Minibinder design against a Nudix hydrolase domain-containing protein

The binder covers a varied surface on its target, a Nudix hydrolase domain-containing protein: a glutamate-rich helix, a loop presenting leucine, proline and histidine, and a group of strands bearing glycines and aromatic residues.

Target sequence: MSKVVRVGVGVIIKRGNQILLGERIGAHGANTWATPGGHLEFGESIESCAAREVLEETGLTVEDVKQVGFTNDLFEREDKHYITIFVEARCDEGDAQILEPHKCKQWQWFTWDNLPQPLFIPMVNLIEANPTHFNAEI

Starting binder, 85 residues: EEEEEEEESEEQREEQIEIIIEFMKLMLEYKKENGEEDEDEEENEELMEIFLSIAKFLFKEFNISEELQKLVIRLIYKFFFKDDY

Computed backbone of the complex, before any changes:
Amino acid sequence: MSKVVRVGVGVIIKRGNQILLGERIGAHGANTWATPGGHLEFGESIESCAAREVLEETGLTVEDVKQVGFTNDLFEREDKHYITIFVEARCDEGDAQILEPHKCKQWQWFTWDNLPQPLFIPMVNLIEANPTHFNAEI
Amino acid sequence: EEEEEEEESEEQREEQIEIIIEFMKLMLEYKKENGEEDEDEEENEELMEIFLSIAKFLFKEFNISEELQKLVIRLIYKFFFKDDY
């Protein structure tokens, strides 16, 4: 069976000094906290993917999408390998909804100095690779 | 006047999103009540067509915006056929 490397987009949605994280279920990294996100589709820009996945997963509309980095993430237990491209975006209003209840248990807003544990591995990798940018304690 | 119209349009959008949330919950509850997660691709196609038909009825009943109709159609397709990130 051929193994593939896939590309995901993770969206750090900012509201003031808080970011949106959700509790994952049903896939790799189950029971960890992650940004909204999903697969980059053929022909799609990174920014379009970010906005689309946020809308599809939370019902929120984001603004000011910009790329902040990427991670190389191996999920050995699940036999999956992702390059995850991270963007930051802003969303000042609205409540995040659970539009895909088979993939997400809840959405919550957290400050960078009080992130929940455990975090989804790509997010840990992003923070560790950019400690001064995120100023997070994990 | 213009701000009031925008607020009413946003309220309609929020109400329609609530309808979509309930639809997605019912779709998930239906799958759970069948006891097993079904990996049969043909059965998933048949179920997807059923839920698409129900969604189209809801689009007419609640006058769902074209934007949100496209969202629901994508959510149904993702539910049955796409791998998760």
């Amino acid at each position: 069976m051929s193994k593939v490397v896939r590309v995901g987009v993770g969206v750090i949605i900012k509201r003031g000094n808080q970011i949106l994280l959700g509790e994952r279920i049903g896939a790799h990294g189950a029971n960890t906290w992650a940004t909204p996100g999903g697969h980059l589709e053929f022909g799609e820009s990174i920014e379009s993917c970010a906005a689309r996945e946020v809308l599809e997963e939370t019902g929120l509309t984001v603004e000011d999408v910009k790329q902040v980095g990427f991670t190389n993430d191996l999920f050995e237990r699940e036999d999956k390998h992702y390059i995850t491209i991270f963007v930051e975006a802003r969303c000042d209003e609205g409540d995040a909804q659970i539009l895909e209840p088979h993939k997400c248990k809840q959405w919550q807003w957290f400050t960078w100095d009080n992130l929940p544990q455990p975090l989804f591995i790509p997010m840990v990798n992003l923070i560790e690779a950019n400690p001064t940018h995120f100023n997070a304690e994990i | 006047e213009e701000e009031e119209e925008e607020e009413e349009s946003e309220e309609q959008r929020e109400e329609q999103i609530e309808i979509i949330i309930e639809f997605m919950k019912l779709m998930l509850e239906y799958k759970k009540e069948n006891g097993e997660e079904d990996e049969d691709e043909e059965e998933n196609e048949e179920l997807m067509e059923i839920f698409l038909s129900i969604a189209k009825f809801l689009f007419k009943e609640f006058n769902i915006s074209e934007e949100l109709q496209k969202l629901v159609i994508r959510l149904i397709y993702k539910f049955f056929f796409k791998d998760d990130y």

At the start, binder helix 1 lies along the target loop from Gln97 to His102, helix 3 meets the acidic patch around target Glu56, and the C-terminal tail reaches the strands. Every structure, gain, loss and tie described here is estimated by computation, not measured. Each mutant is made from the best design so far, the incumbent, and compared with it.

1. I21K, L28R and L75V alter three hydrophobic binder residues: Ile21 rests against target Gln97 and Leu99, Leu28 against Pro101 and His102, and Leu75 against Glu56 and Glu100. The mutant underperforms badly in silico and is dropped. It cannot be placed reliably on the target. Adding charges and shortening a side chain may disrupt nonpolar packing, though no single change can be blamed.

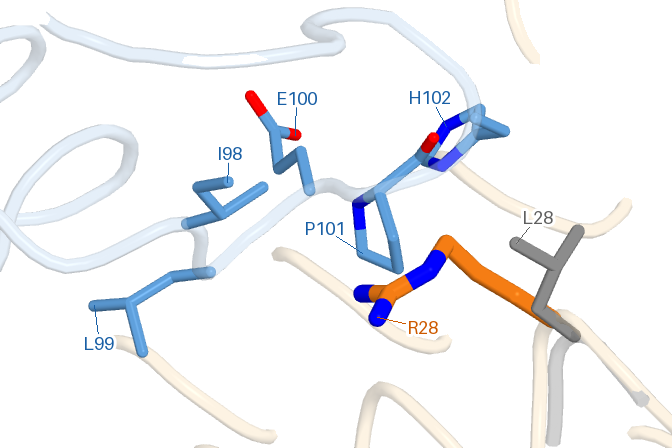
L28R, overlaid on the incumbent's pose beside target Ile98 to His102, with the old side chain gray, the new one orange and target residues blue. These views use one predicted model apiece and draw its polar contacts as dashes; the description keeps to bonds found in a majority of the models.

2. L28I and L75Y replace the binder leucines that touch target Pro101 and His102, and Glu56 and Glu100, respectively. The pair comes out far behind in the prediction, with no dependable binding geometry. Isoleucine branches close to the backbone and tyrosine is much bulkier than leucine, so either could fit poorly.

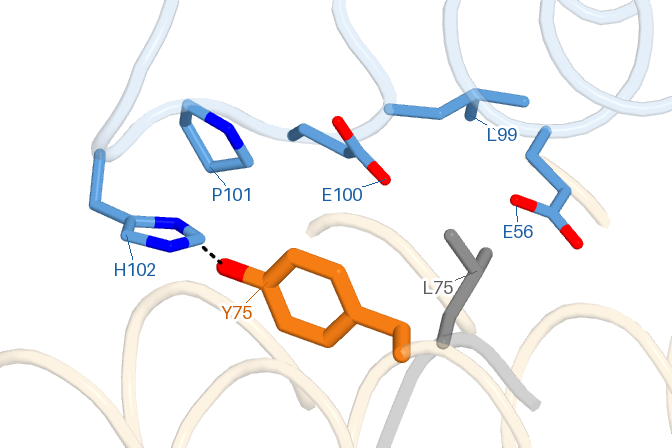
L75Y with target Glu56 and Leu99 to His102.

3. F79N removes the binder ring that lies against target His102. This mutant is a far poorer predicted binder. Asn79 hydrogen-bonds to the same histidine, which suggests that a small polar contact cannot replace the broad packing surface of phenylalanine.

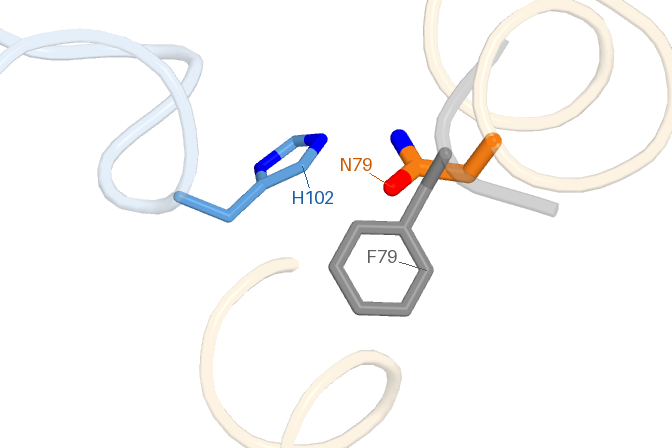
F79N beside target His102.

4. I20V, L71F and R74Y come together. Binder Ile20 grazes target Leu99, Leu71 sits against Leu55 and Glu56, and Arg74 forms salt bridges to Glu41 and Glu56 while lying alongside Arg52. The mutant scores far below the incumbent, and its position on the target is uncertain. Losing a positive charge among glutamates is a plausible cause, although the other changes may contribute.

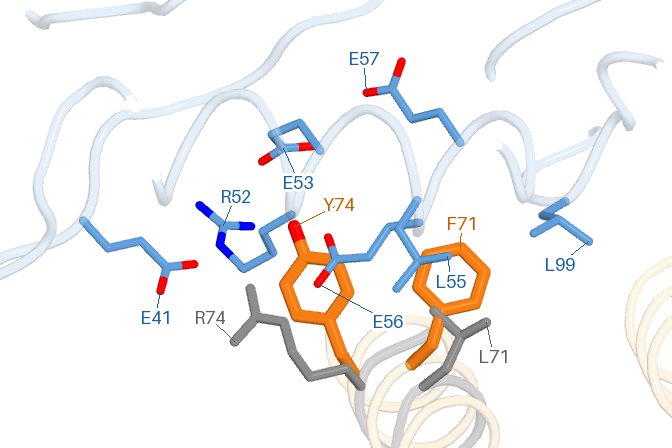
R74Y and L71F, overlaid on the incumbent's pose near target Glu41, Arg52, Leu55 and Glu56.

5. I21L, D84W and Y85N affect helix 1 and the tail. Binder Ile21 touches target Gln97 and Leu99, while Asp84 pairs with target Lys103 and makes a backbone hydrogen bond to Tyr82. Binder Tyr85 nestles among target Gly8, Gly38, His39, Tyr82 and Phe120, hydrogen-bonding to Arg24 and Thr84. The combination is predicted to be strongly deleterious. No trustworthy pose emerges, but one likely problem is that asparagine cannot fill the tyrosine's pocket.

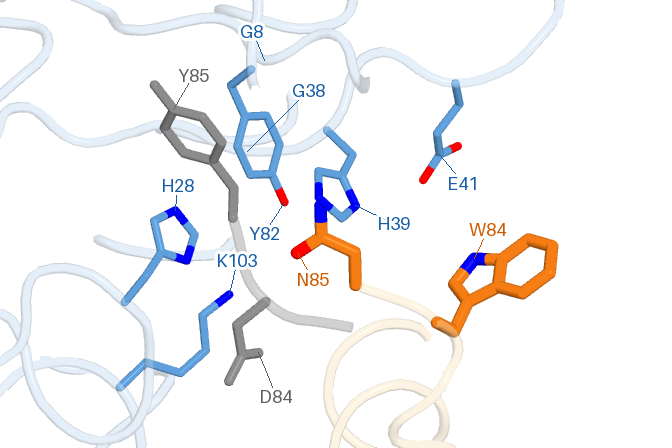
Y85N and D84W, overlaid on the incumbent's pose near target Gly8, Gly38, His39, Tyr82 and Lys103.

6. I21L and R74H change the binder's contact with target Gln97 and Leu99 and its salt bridges to Glu41 and Glu56. In silico, the mutant underperforms by a wide margin, and its placement is unresolved. Histidine, shorter and mostly uncharged, probably cannot maintain those bridges, though Leu21 may also be at fault.

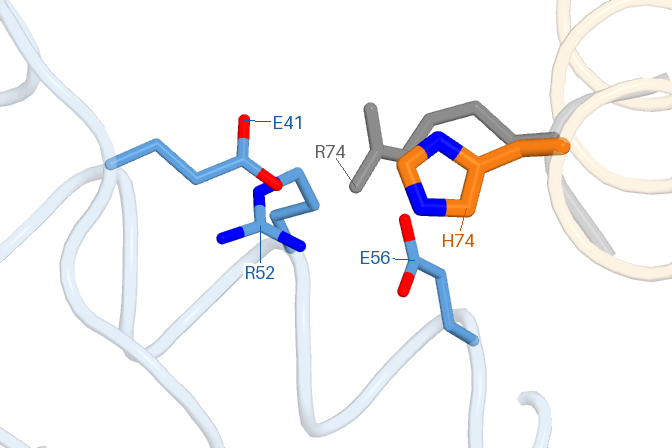
R74H with target Glu41, Arg52 and Glu56.

7. L28Y and D83E enlarge binder Leu28, which meets target Pro101 and His102, and Asp83, which pairs with target Arg6. The mutant comes out ahead in the prediction and becomes the incumbent. Tyr28 keeps the leucine's partners. Glu83 keeps Arg6 and adds a salt bridge to target Lys80 and a backbone hydrogen bond to His39. The longer acid's reach may explain the gain, but the new ring could share the credit.

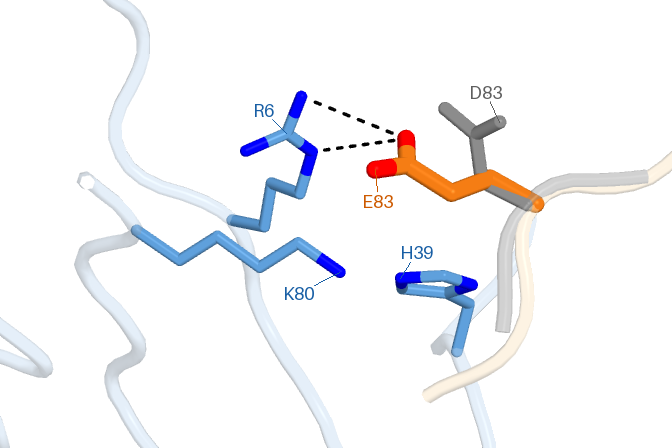
D83E with target Arg6, His39 and Lys80.

8. I21Q, K78R and F79E are combined. Binder Ile21 contacts target Gln97 and Leu99, Lys78 bridges to Glu53, Glu56 and Glu100, and Phe79 leans on His102. The result scores far below the incumbent. Yet polar contacts form: Gln21 hydrogen-bonds to target Gln97, Glu79 does so to His102, and Arg78 adds a bridge to Glu57. Meanwhile binder Tyr28 loses target Pro101, and Tyr85 loses His39. As with F79N, polar bonds seem a poor exchange for nonpolar packing.

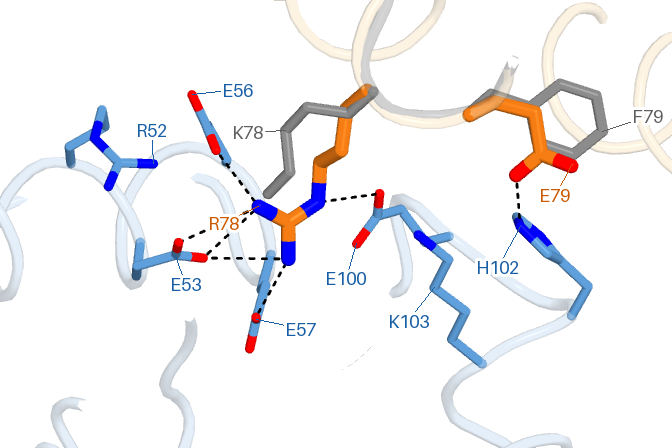
K78R and F79E near target Glu53, Glu56, Glu57, Glu100 and His102.

9. E18A, D40T and F57G fall in binder helix 1, a loop and helix 2, at positions without persistent target contact. Together they are predicted to be neutral, and the incumbent stays. The replacements do not engage the target either, which probably explains the tie.

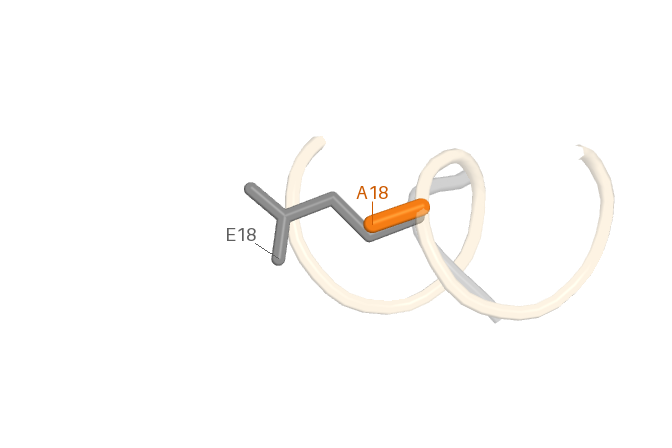
E18A, with no target residue near enough to show.

10. K25Q removes a charge from binder helix 1, where Lys25 only brushes target Pro101. The mutant scores about level with the incumbent and is not kept. Gln25 settles more closely against the proline, but neither this contact nor the lost charge appears to matter much.

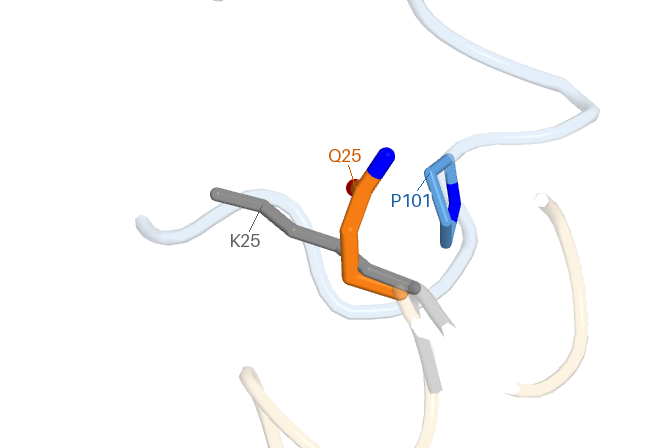
K25Q beside target Pro101.

11. I64F, K82E and D84P all lie in binder loops. Ile64 has no lasting target contact, Lys82 forms a salt bridge with target Glu41, and Asp84 touches Lys103. The mutant outperforms the incumbent in silico, and all three changes are carried forward. Pro84 now rests on target Ala27, Phe64 stays out of the interface, and Glu82 sits near the like charges of target Glu41 and Glu53. Proline may steady the tail, but with a salt bridge traded for apparent repulsion, the contacts do not readily explain the gain.

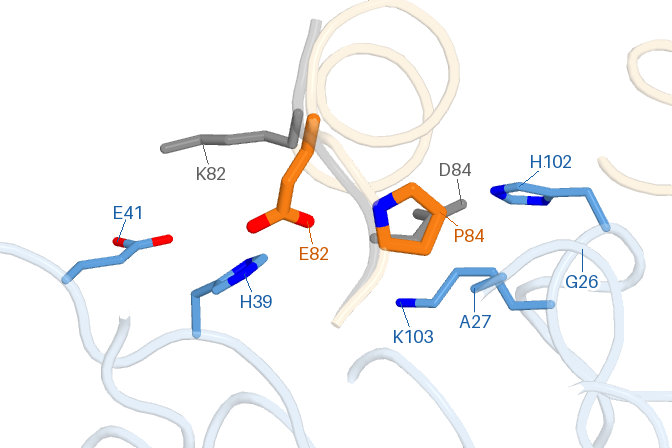
D84P and K82E near target Ala27, Glu41 and Lys103.

12. I20V and K25G shorten binder residues that lightly touch target Leu99 and Pro101, respectively. The mutant is a poorer predicted binder. Both contacts remain marginal, so the cause may lie within helix 1: glycine, and to a lesser degree valine, is a weak helix former.

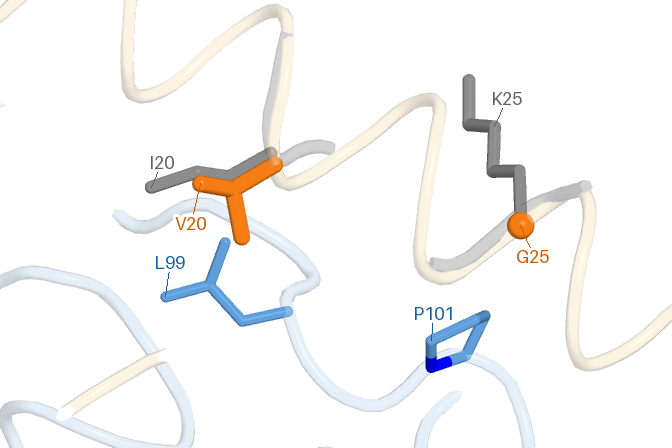
I20V and K25G with target Leu99 and Pro101.

13. E10P, K25Q and P84S replace binder Glu10, which has no consistent partner, Lys25, which skims target Pro101, and Pro84, which lies on target Ala27. The prediction is roughly a tie, so the incumbent remains. Pro10 and Gln25 add no contacts, and Ser84 touches target Lys103 instead of Ala27. Proline therefore seems dispensable at position 84, unless the changes offset one another.

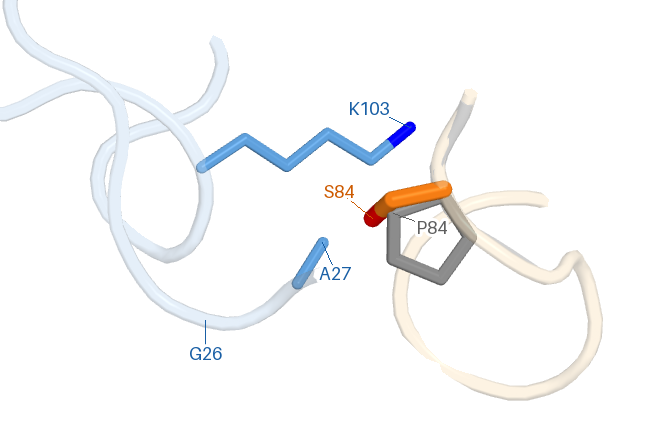
P84S with target Gly26, Ala27 and Lys103.

14. I21A trims the binder side chain that sits against target Gln97 and Leu99. The change is predicted to be beneficial, and this mutant becomes the incumbent. Ala21 makes only glancing contact with the loop, but binder Ile17 now meets target Gly59 and Gln97, and Ile20 closes on Leu99. The smaller residue probably lets helix 1 settle so that its neighbours pack better.

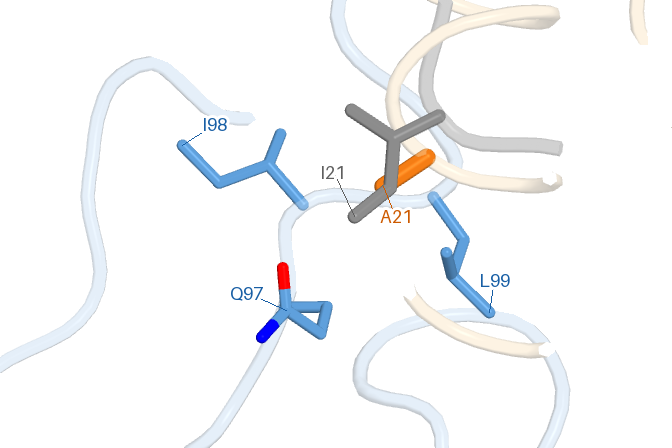
I21A with target Gln97, Ile98 and Leu99.

15. I17L reshapes the binder residue touching target Gly59 and Gln97. It comes out neither ahead nor behind in the prediction and is set aside. Leu17 keeps Gly59 while binder Ala21 takes over the contact with Gln97, so the packing appears simply to be redistributed.

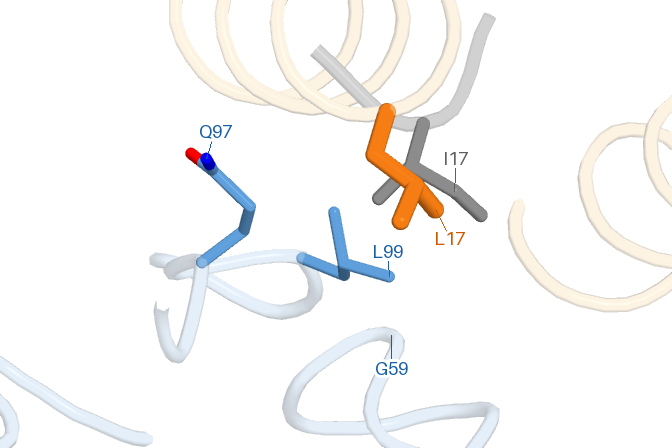
I17L with target Gly59, Gln97 and Leu99.

16. E18A, now alone, removes a binder glutamate at the fringe of target Gln97. The mutant performs about as well as the incumbent in silico and is not adopted. Ala18 is just as peripheral, suggesting that the charge contributes little. Binder Tyr85 loses contact with target Gly37 at no evident cost.

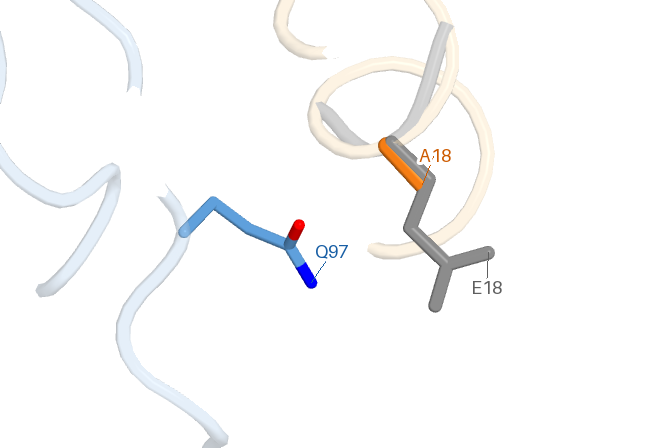
E18A beside target Gln97.

17. F57G, also alone, strips a ring from binder helix 2 that has no regular contact with the target. It is predicted to be neutral and is not retained. Gly57 likewise stays off the interface. Such a change could destabilize a helix, but no penalty shows in this comparison.

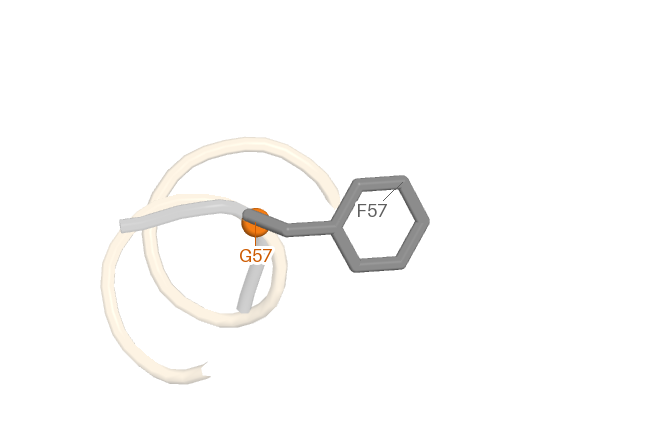
F57G, with no target residue close enough to appear.

The best design overall is mutant 14, which carries I21A, L28Y, I64F, K82E, D83E and D84P. It is a far better predicted binder than the starting design, and its interface is modelled with confidence.

Final sequence: EEEEEEEESEEQREEQIEIIAEFMKLMYEYKKENGEEDEDEEENEELMEIFLSIAKFLFKEFNFSEELQKLVIRLIYKFFFEEPY

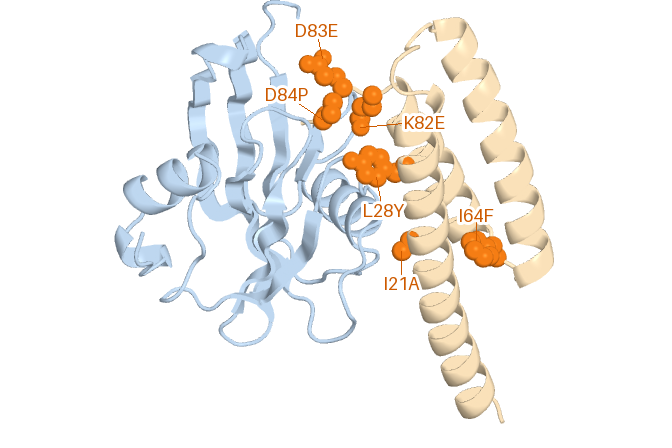
The final complex, with the target pale blue, the binder pale orange and side chains that differ from the start as orange spheres.

Along the target loop from Gln97 to His102, the predictions favor a largely nonpolar binder face: isoleucine or leucine at 17, then Ile20, Met24 and Tyr28, with a small alanine at 21. Phe79 should keep its ring against target His102. At the acidic patch, they favor keeping the binder's long, positive Arg74 and Lys78 alongside Leu71 and Leu75, although these positions are only tested in combinations. In the tail, they favor glutamate at 83 near target Arg6, proline or serine at 84, and Tyr85 in the pocket on the strands.

The clearest thing to avoid is a polar replacement for binder Phe79, even one that adds a hydrogen bond. The predictions also disfavor combinations that remove Arg74 or Tyr85, put positive charges at 21 and 28, or bring valine and glycine into helix 1. Binder positions 10, 18, 40 and 57 appear indifferent to the changes tried.